# Designing a minibinder for the tryptophan site of a putative thioredoxin

A tryptophan, the bulkiest of the amino acids, sits in a loop of putative thioredoxin-2 from Pseudomonadota, just ahead of a cysteine. Around it lie hydrophobic side chains, a histidine, an arginine and a second loop rich in acidic residues. A helical minibinder of 93 residues is modelled against this site. All structures and binding outcomes here are computer predictions, not measurements.

Target sequence: MSSRSAVPPTVPEPDAPTSDNVWVICLCAQWCHQCRDLQPAFSMLRLQQPDVRWVWVDIEDHSEMVEALDIETFPTYMVVADDEVKVLAPGPTNTDVLNHFARMHASSRSGQGLNNPPLWAVFQAIRSWAQGT

Starting binder sequence: QLRALRRLEERLPRSFRRILRRGARMSDEEFLEFMREMRRYFEEALRRGESPDELEDLFKDLVEYARLSGKMTEEVEAELMEIFRAIQRAKRA

Folding the sequences together gives this model.
Amino acid sequence: MSSRSAVPPTVPEPDAPTSDNVWVICLCAQWCHQCRDLQPAFSMLRLQQPDVRWVWVDIEDHSEMVEALDIETFPTYMVVADDEVKVLAPGPTNTDVLNHFARMHASSRSGQGLNNPPLWAVFQAIRSWAQGT
Amino acid sequence: QLRALRRLEERLPRSFRRILRRGARMSDEEFLEFMREMRRYFEEALRRGESPDELEDLFKDLVEYARLSGKMTEEVEAELMEIFRAIQRAKRA
């Protein structure tokens, strides 16, 4: 990306890009068929809900980033908002349900107790990786 | 496919070579039993204190082998998930 255009398209621009304030990270593995089935619909959600940073993490490709997590099944989601990890849990494979799940957790009260240093470090690693790509 | 097979043959006990070479010729039931044997092997290796990092590398080869076999049923996925969890617990210990 060498420069920004001074005159973008004449049509109205879509809503602003995903905010740094809310992240929904899907942790998935290649051996899980539910992950493979979900991935196209997850990509679609990025287009439909650009106010949220939707990130897909393949745990085989990024095992070092997620090593500290206790993952019982896939897909597993990390929702981050207000500088706090709101949830790390298995979650839905239906994107309408996932969108509601994510927004519910993102709006939950601060201080709900998941933001320990190892968990926060995992999010920071994922964020740094996602922003650098 | 051939690379995953060769890496598994090199790193697993020789007793697994015959079953590994069957690959896609296994029935779904035979492949599931093979995966259960693999799970037992990994769990025992971890119990004996073998390196979780080395076992993780072996596990990645097993996943590739299973994917290429065309035998990745829900039951096989469940076995692979348990191996993954066992390795992750050992790495955190």

In each round, a script makes replacements in the best design so far, called the template, and the variant is compared with it. Replacements always refer to the binder, whose fourth and fifth helices face the target.

## The hydrophobic patch around the target's Trp31

Round 1 makes Phe84→Glu/Arg85→His in the fifth helix. The binder's Phe84 rests against the target's Trp31, Ile59 and Phe74, while its Arg85 lies along the target's Glu72. Predicted binding is greatly reduced, and the variant has no reliable placement on the target. Pushing a carboxylate into a hydrophobic patch is probably costly, because it must shed water without gaining a partner, although the shorter histidine may share the blame.

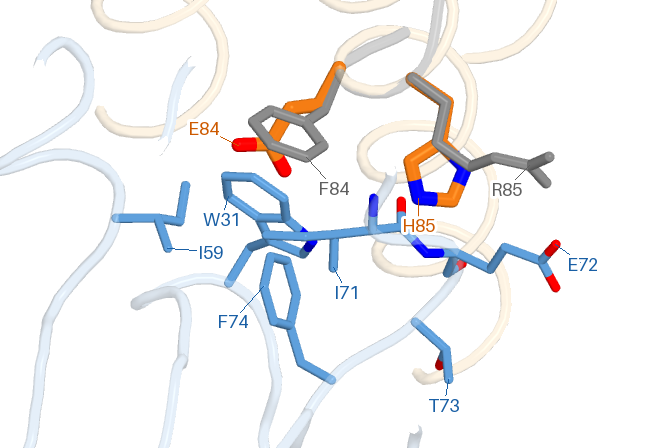
Phe84→Glu/Arg85→His, overlaid on the template's pose near the target's Trp31, Ile59, Glu72 and Phe74, with old side chains in gray, new ones in orange and target residues in blue. The close-ups each come from a single predicted structure, whose polar contacts are dashed; the description keeps to bonds found in a majority of the models.

Round 2 tries Phe59→Leu/Phe84→Leu. The binder's Phe59, in the fourth helix, contacts the target's Trp31, as does the binder's Phe84. The variant ranks far lower, with an uncertain binding mode. Leucine is hydrophobic but smaller than phenylalanine and has no flat ring, so hydrophobicity alone seems insufficient at one or both positions.

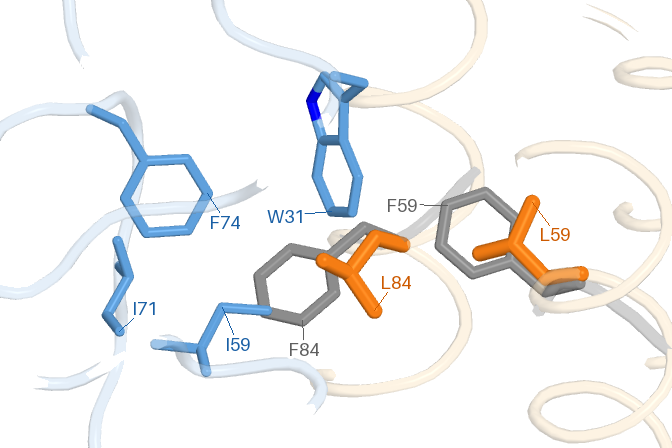
Phe59→Leu/Phe84→Leu, overlaid on the template's pose beside the target's Trp31, Ile59 and Phe74.

Round 3 combines Phe84→Leu/Arg92→Tyr, changing both the ring in the hydrophobic patch and an arginine near the binder's C-terminus. That arginine touches the target's Ala68, hydrogen-bonds to the backbone of Leu69 and forms a salt bridge with Asp70. Predicted affinity is much lower, and the model cannot settle on a complex. Two separate parts of the interface change at once, so either could be responsible.

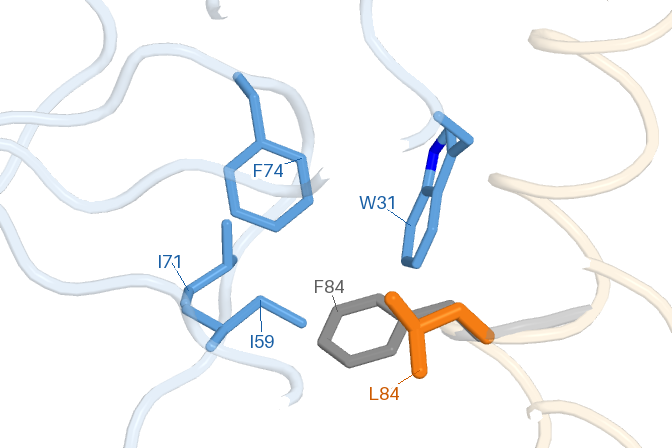
Phe84→Leu, overlaid on the template's pose among the target's Trp31, Ile59, Ile71 and Phe74.

## The fifth helix, from the target's His33 to its Asp70

In round 4 the replacements are Glu77→Asp/Arg92→Glu. The binder's Glu77 lies against the target's Trp31, Cys32 and His33, hydrogen-bonds to the backbone and side chain of His33, and pairs with Arg36. Further along the helix, Arg92 pairs with the target's Asp70. Together the replacements are predicted to be very harmful, leaving no dependable pose. Aspartate may be too short to reach the same partners, and glutamate at position 92 would turn attraction to Asp70 into repulsion.

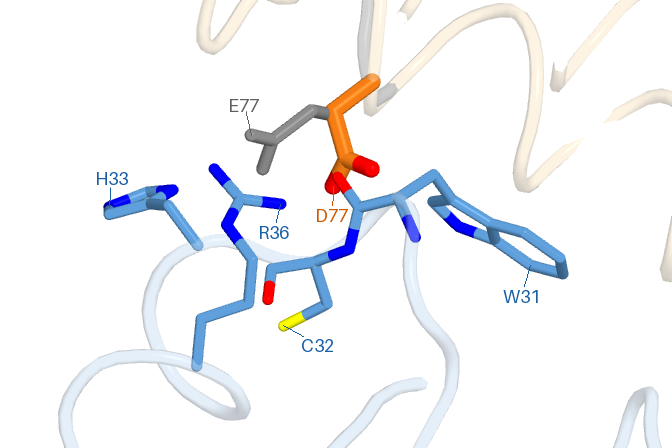
Glu77→Asp, overlaid on the template's pose next to the target's Trp31, Cys32, His33 and Arg36.

Round 5 introduces Phe84→Tyr/Arg92→Asn, again at the ring beside the target's Trp31 and the arginine beside its Asp70. The variant scores below the template, though the drop is less severe than in the earlier rounds. Its position on the target is still in doubt. Tyrosine preserves the ring but adds a hydroxyl in nonpolar surroundings, while asparagine is short and cannot form a salt bridge. Either could explain the loss.

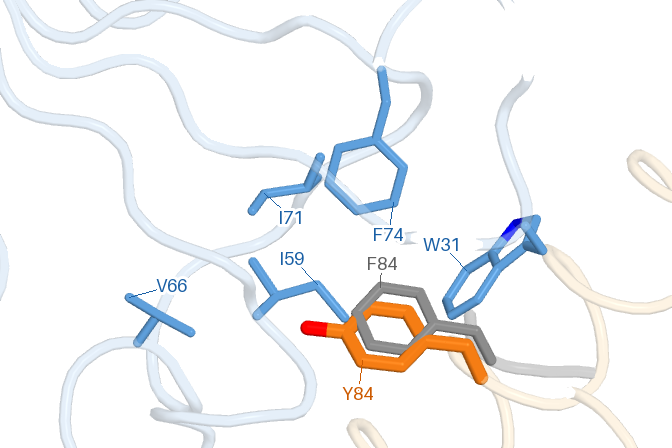
Phe84→Tyr among the target's Trp31, Ile59, Val66, Ile71 and Phe74.

Round 6 tests Phe59→Met/Met81→Glu. The binder's Phe59 touches the target's Trp31, and its Met81 reaches from that tryptophan across the target's Ile71, Glu72, Thr73 and Phe74. Predicted binding falls steeply, and no convincing complex emerges. A glutamate here would bring negative charge close to both hydrophobic residues and the target's Glu72, a plausible penalty, but the loss of the ring at position 59 may also count.

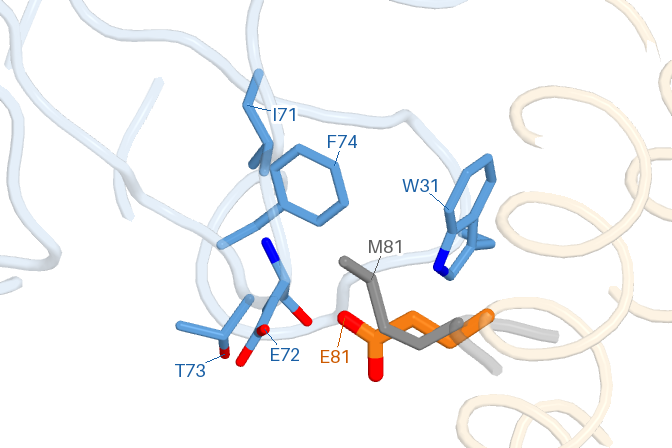
Met81→Glu beside the target's Trp31, Ile71, Glu72, Thr73 and Phe74.

## The target's acidic loop and the edges of the site

Round 7 makes Arg92→Tyr alone, at the position that contacts the target's Ala68, Leu69 and Asp70. This variant ranks far below the template and cannot be placed with confidence. Arginine's guanidinium group can pair with a carboxylate while donating hydrogen bonds to backbone carbonyls, which an uncharged tyrosine cannot match. Since this replacement suffices for a large loss, round 3 says little about leucine at position 84.

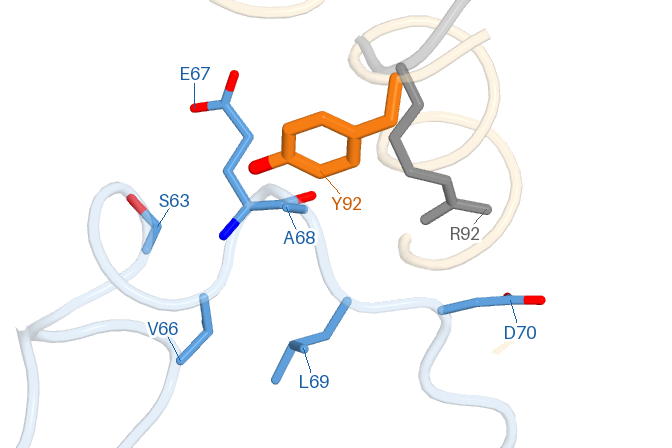
Arg92→Tyr, overlaid on the template's pose along the target's Glu67, Ala68, Leu69 and Asp70.

Round 8 pairs Glu74→Ser/Arg92→Tyr. The binder's Glu74, early in the fifth helix, leans on the target's His33, and its Arg92 holds the acidic loop. Predicted affinity is again far lower, with the pose unresolved. The serine does not rescue the tyrosine, and its own effect cannot be read from this variant.

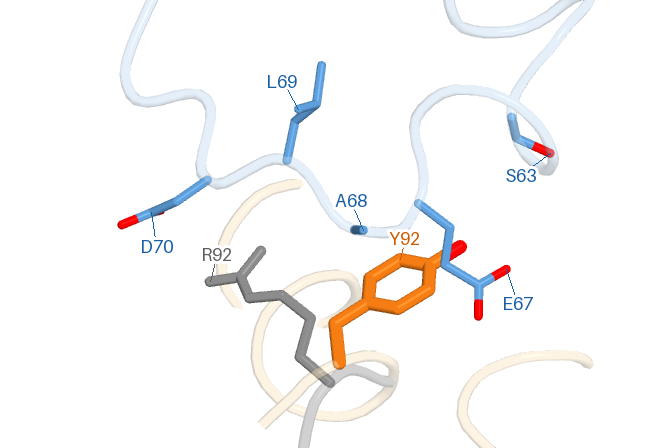
Arg92→Tyr, overlaid on the template's pose near the target's Ser63, Glu67, Leu69 and Asp70.

Round 9 brings Arg67→Lys/Lys91→Phe. The binder's Arg67, in the fourth helix, has no consistent partner, whereas its Lys91 lies against the target's Glu67 and forms a salt bridge with it. The result scores far below the template, and its binding mode is unclear. The first replacement conserves charge, so the likelier cause is the nonpolar ring offered to a carboxylate, though the two are not tested separately.

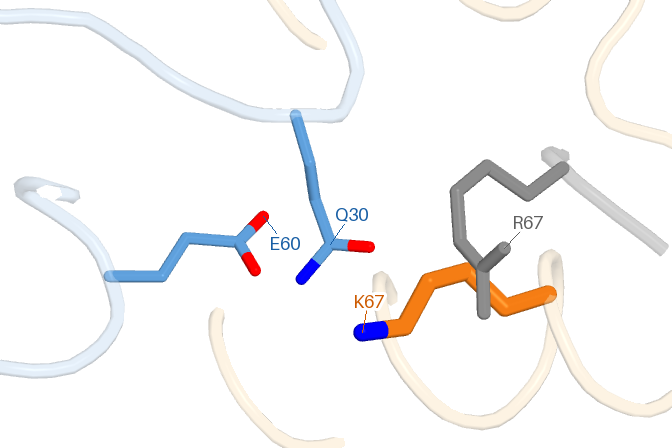
Arg67→Lys near the target's Gln30 and Glu60.

## Around the target's Trp31 and Glu67

Round 10 applies Phe59→Tyr/Glu74→Arg, at binder residues that touch the target's Trp31 and His33, respectively. Predicted binding is sharply reduced, without a trustworthy pose. The added hydroxyl may fit poorly beside the tryptophan, or the new positive charge may be unwelcome on the side of the site bearing the target's Arg36. The starting design remains the template.

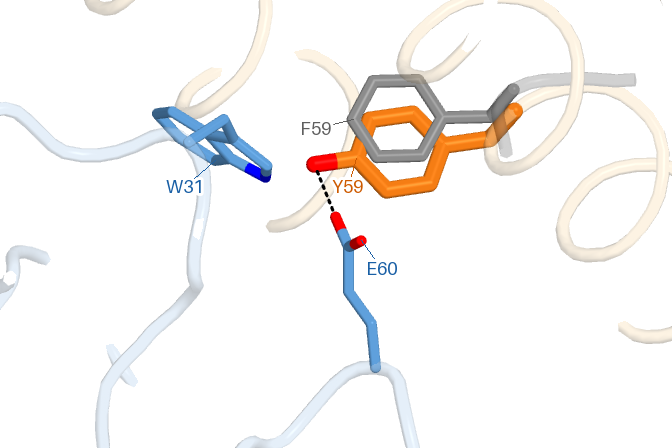
Phe59→Tyr beside the target's Trp31 and Glu60.

Round 11 makes Val63→Ala/Phe84→Trp. The binder's Val63, in the fourth helix, contacts the target's Trp31, and its Phe84 contacts Trp31, Ile59 and Phe74. Predicted binding is improved, and this variant becomes the template. The new tryptophan sits against the target's Trp31 and Ile59, though no longer Phe74, while the alanine only grazes Trp31 and Glu60. Elsewhere, the binder's Arg67 reaches the target's Gln30, its Arg85 gains a salt bridge with Asp70, and its Arg92 gains a hydrogen bond to the backbone of Glu67. A larger ring coupled with a smaller side chain may let the helices settle more favorably, but neither replacement can be credited alone.

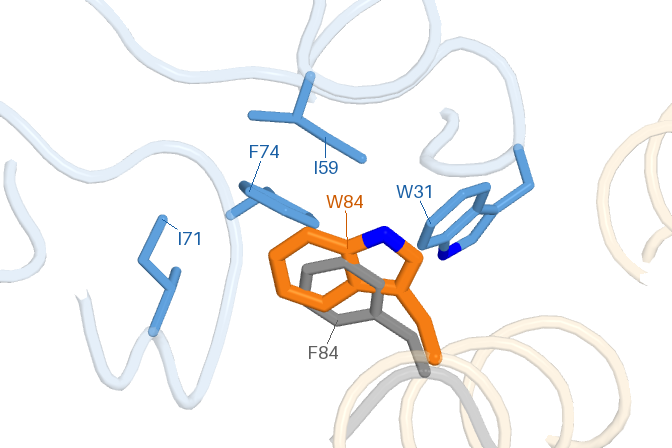
Phe84→Trp among the target's Trp31, Ile59, Ile71 and Phe74.

Round 12 tries Lys91→Gln, at a binder residue that in the new template rests against the target's Glu67. The replacement is predicted to be strongly harmful, and the model no longer places the binder reliably. Glutamine is polar but shorter and neutral. Together with the phenylalanine of round 9, this suggests that a long, positive side chain matters beside the acidic loop.

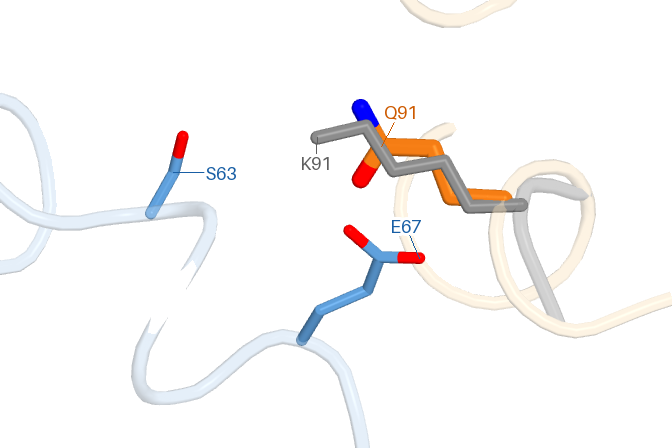
Lys91→Gln, overlaid on the template's pose near the target's Ser63 and Glu67.

Round 13 introduces Gln88→Met in the fifth helix, where the glutamine only brushes the target's Glu67. Predicted affinity is higher, and the methionine is carried forward. It now makes firm contact with that glutamate. A flexible, nonpolar side chain can lie along the carbon stem of an acidic residue and leave the charged tip free, which may explain why methionine suits this polar region.

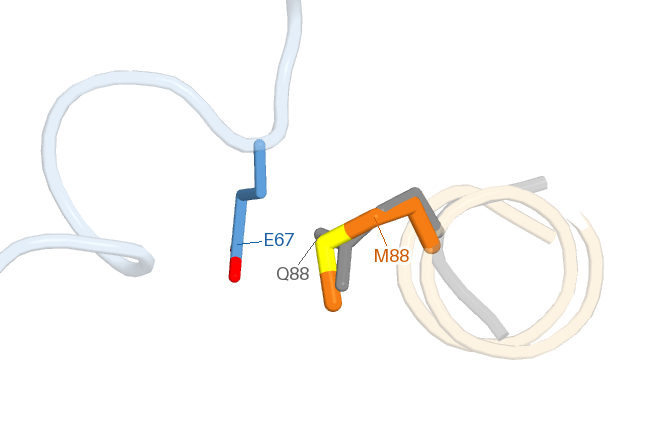
Gln88→Met beside the target's Glu67.

## The fourth helix and the loop that follows it

Round 14 tests Ala63→Val/Ser69→Glu. The binder's Ala63 is in marginal contact with the target's Trp31 and Glu60, and its Ser69 has no lasting contact. The variant ranks lower, so the template is kept. The restored valine meets the target's Trp31, and the new glutamate finds no partner. The binder's Met81 regains contact with Trp31 and its Glu74 with His33, but its Arg67 loses the target's Gln30. Added contacts therefore do not ensure a better prediction. Valine may shift the fit unfavorably, although an effect of the glutamate cannot be excluded.

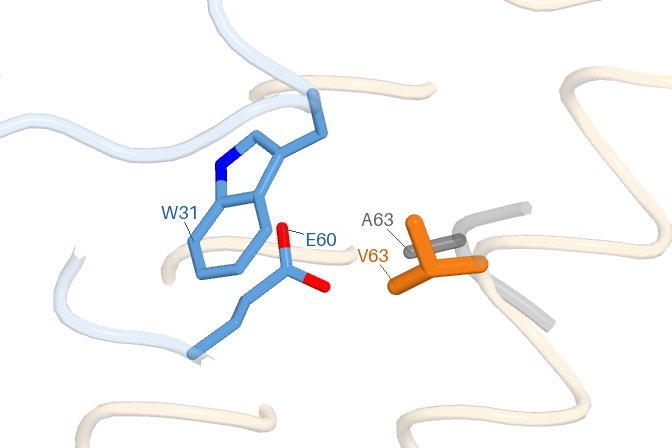
Ala63→Val near the target's Trp31 and Glu60.

Round 15 combines Met38→Ala/Met72→Leu. The binder's Met38, in the third helix, makes no regular contact with the target, while its Met72, in the loop before the fifth helix, touches the target's Trp31. This pair scores above the template and takes its place. Leucine keeps the contact with Trp31, and the alanine does not engage the target, so the contacts do not explain the gain.

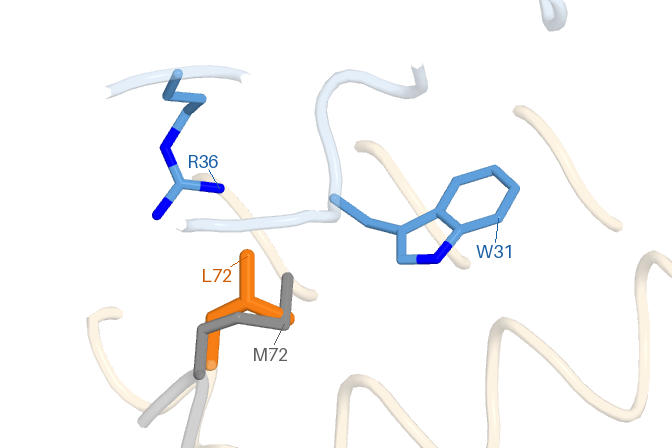
Met72→Leu near the target's Trp31 and Arg36.

## The binder's C-terminus against the acidic loop

Round 16 makes Arg92→Tyr in the updated template. Here the arginine touches the target's Glu67 and Ala68, hydrogen-bonds to the backbones of Glu67 and Leu69, and pairs with Asp70. Predicted binding is greatly reduced, and the replacement is discarded. Tyrosine still rests on Glu67 and Ala68, but the hydrogen bonds and salt bridge disappear, and the binder's Arg85 loses its hydrogen bond to the backbone of the target's Ile71. The arginine's value thus appears to lie in its polar interactions.

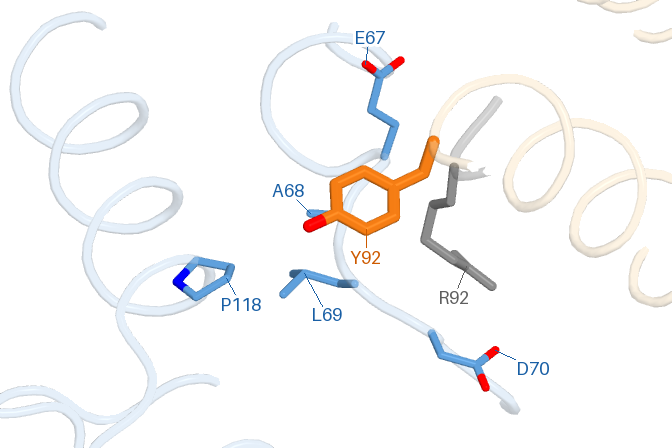
Arg92→Tyr beside the target's Glu67, Ala68, Leu69 and Asp70.

## The interface as a whole

The best design is that of round 15, carrying Met38→Ala/Val63→Ala/Met72→Leu/Phe84→Trp/Gln88→Met. It ranks far above the starting design, and its interface is predicted with confidence.

Final binder sequence: QLRALRRLEERLPRSFRRILRRGARMSDEEFLEFMREARRYFEEALRRGESPDELEDLFKDLAEYARLSGKLTEEVEAELMEIWRAIMRAKRA

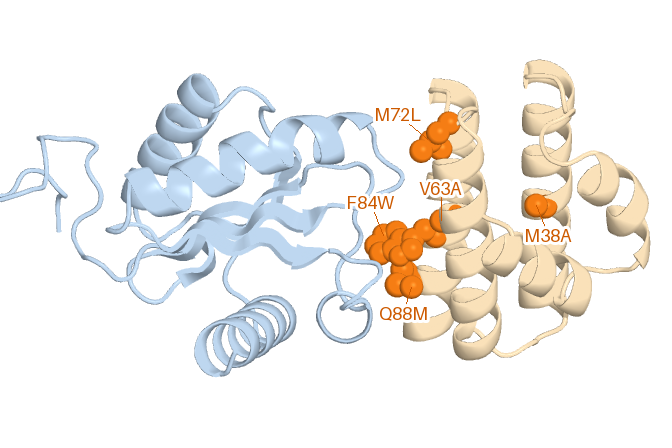
The final complex, with the target in pale blue, the binder in pale orange and the side chains that differ from the start as orange spheres.

The predictions favor a hydrophobic enclosure for the target's Trp31, built from the binder's Phe59, Leu72, Leu80 and Trp84, with the binder's Met81 covering the target's Ile71 and Phe74 nearby. A large aromatic ring at position 84 does best in company with a small residue at 63. At the margins, the binder's Glu77 hydrogen-bonds to the backbone of the target's His33, its Arg67 meets Gln30, and its Glu56 and Lys60 hydrogen-bond to Ser63 and the backbone of Glu60, respectively.

Along the target's acidic loop, the predictions favor long, positive side chains: the binder's Lys91 for Glu67, and its Arg85 and Arg92 for Asp70 and the neighboring backbone. Methionine at position 88 adds nonpolar contact with the target's Ser63 and Glu67. The clearest thing to avoid is a neutral residue in place of Lys91 or Arg92. Acidic residues at 81 or 84, other side chains at 59 and a shorter acid at 77 also appear unfavorable, although that evidence comes only from paired replacements.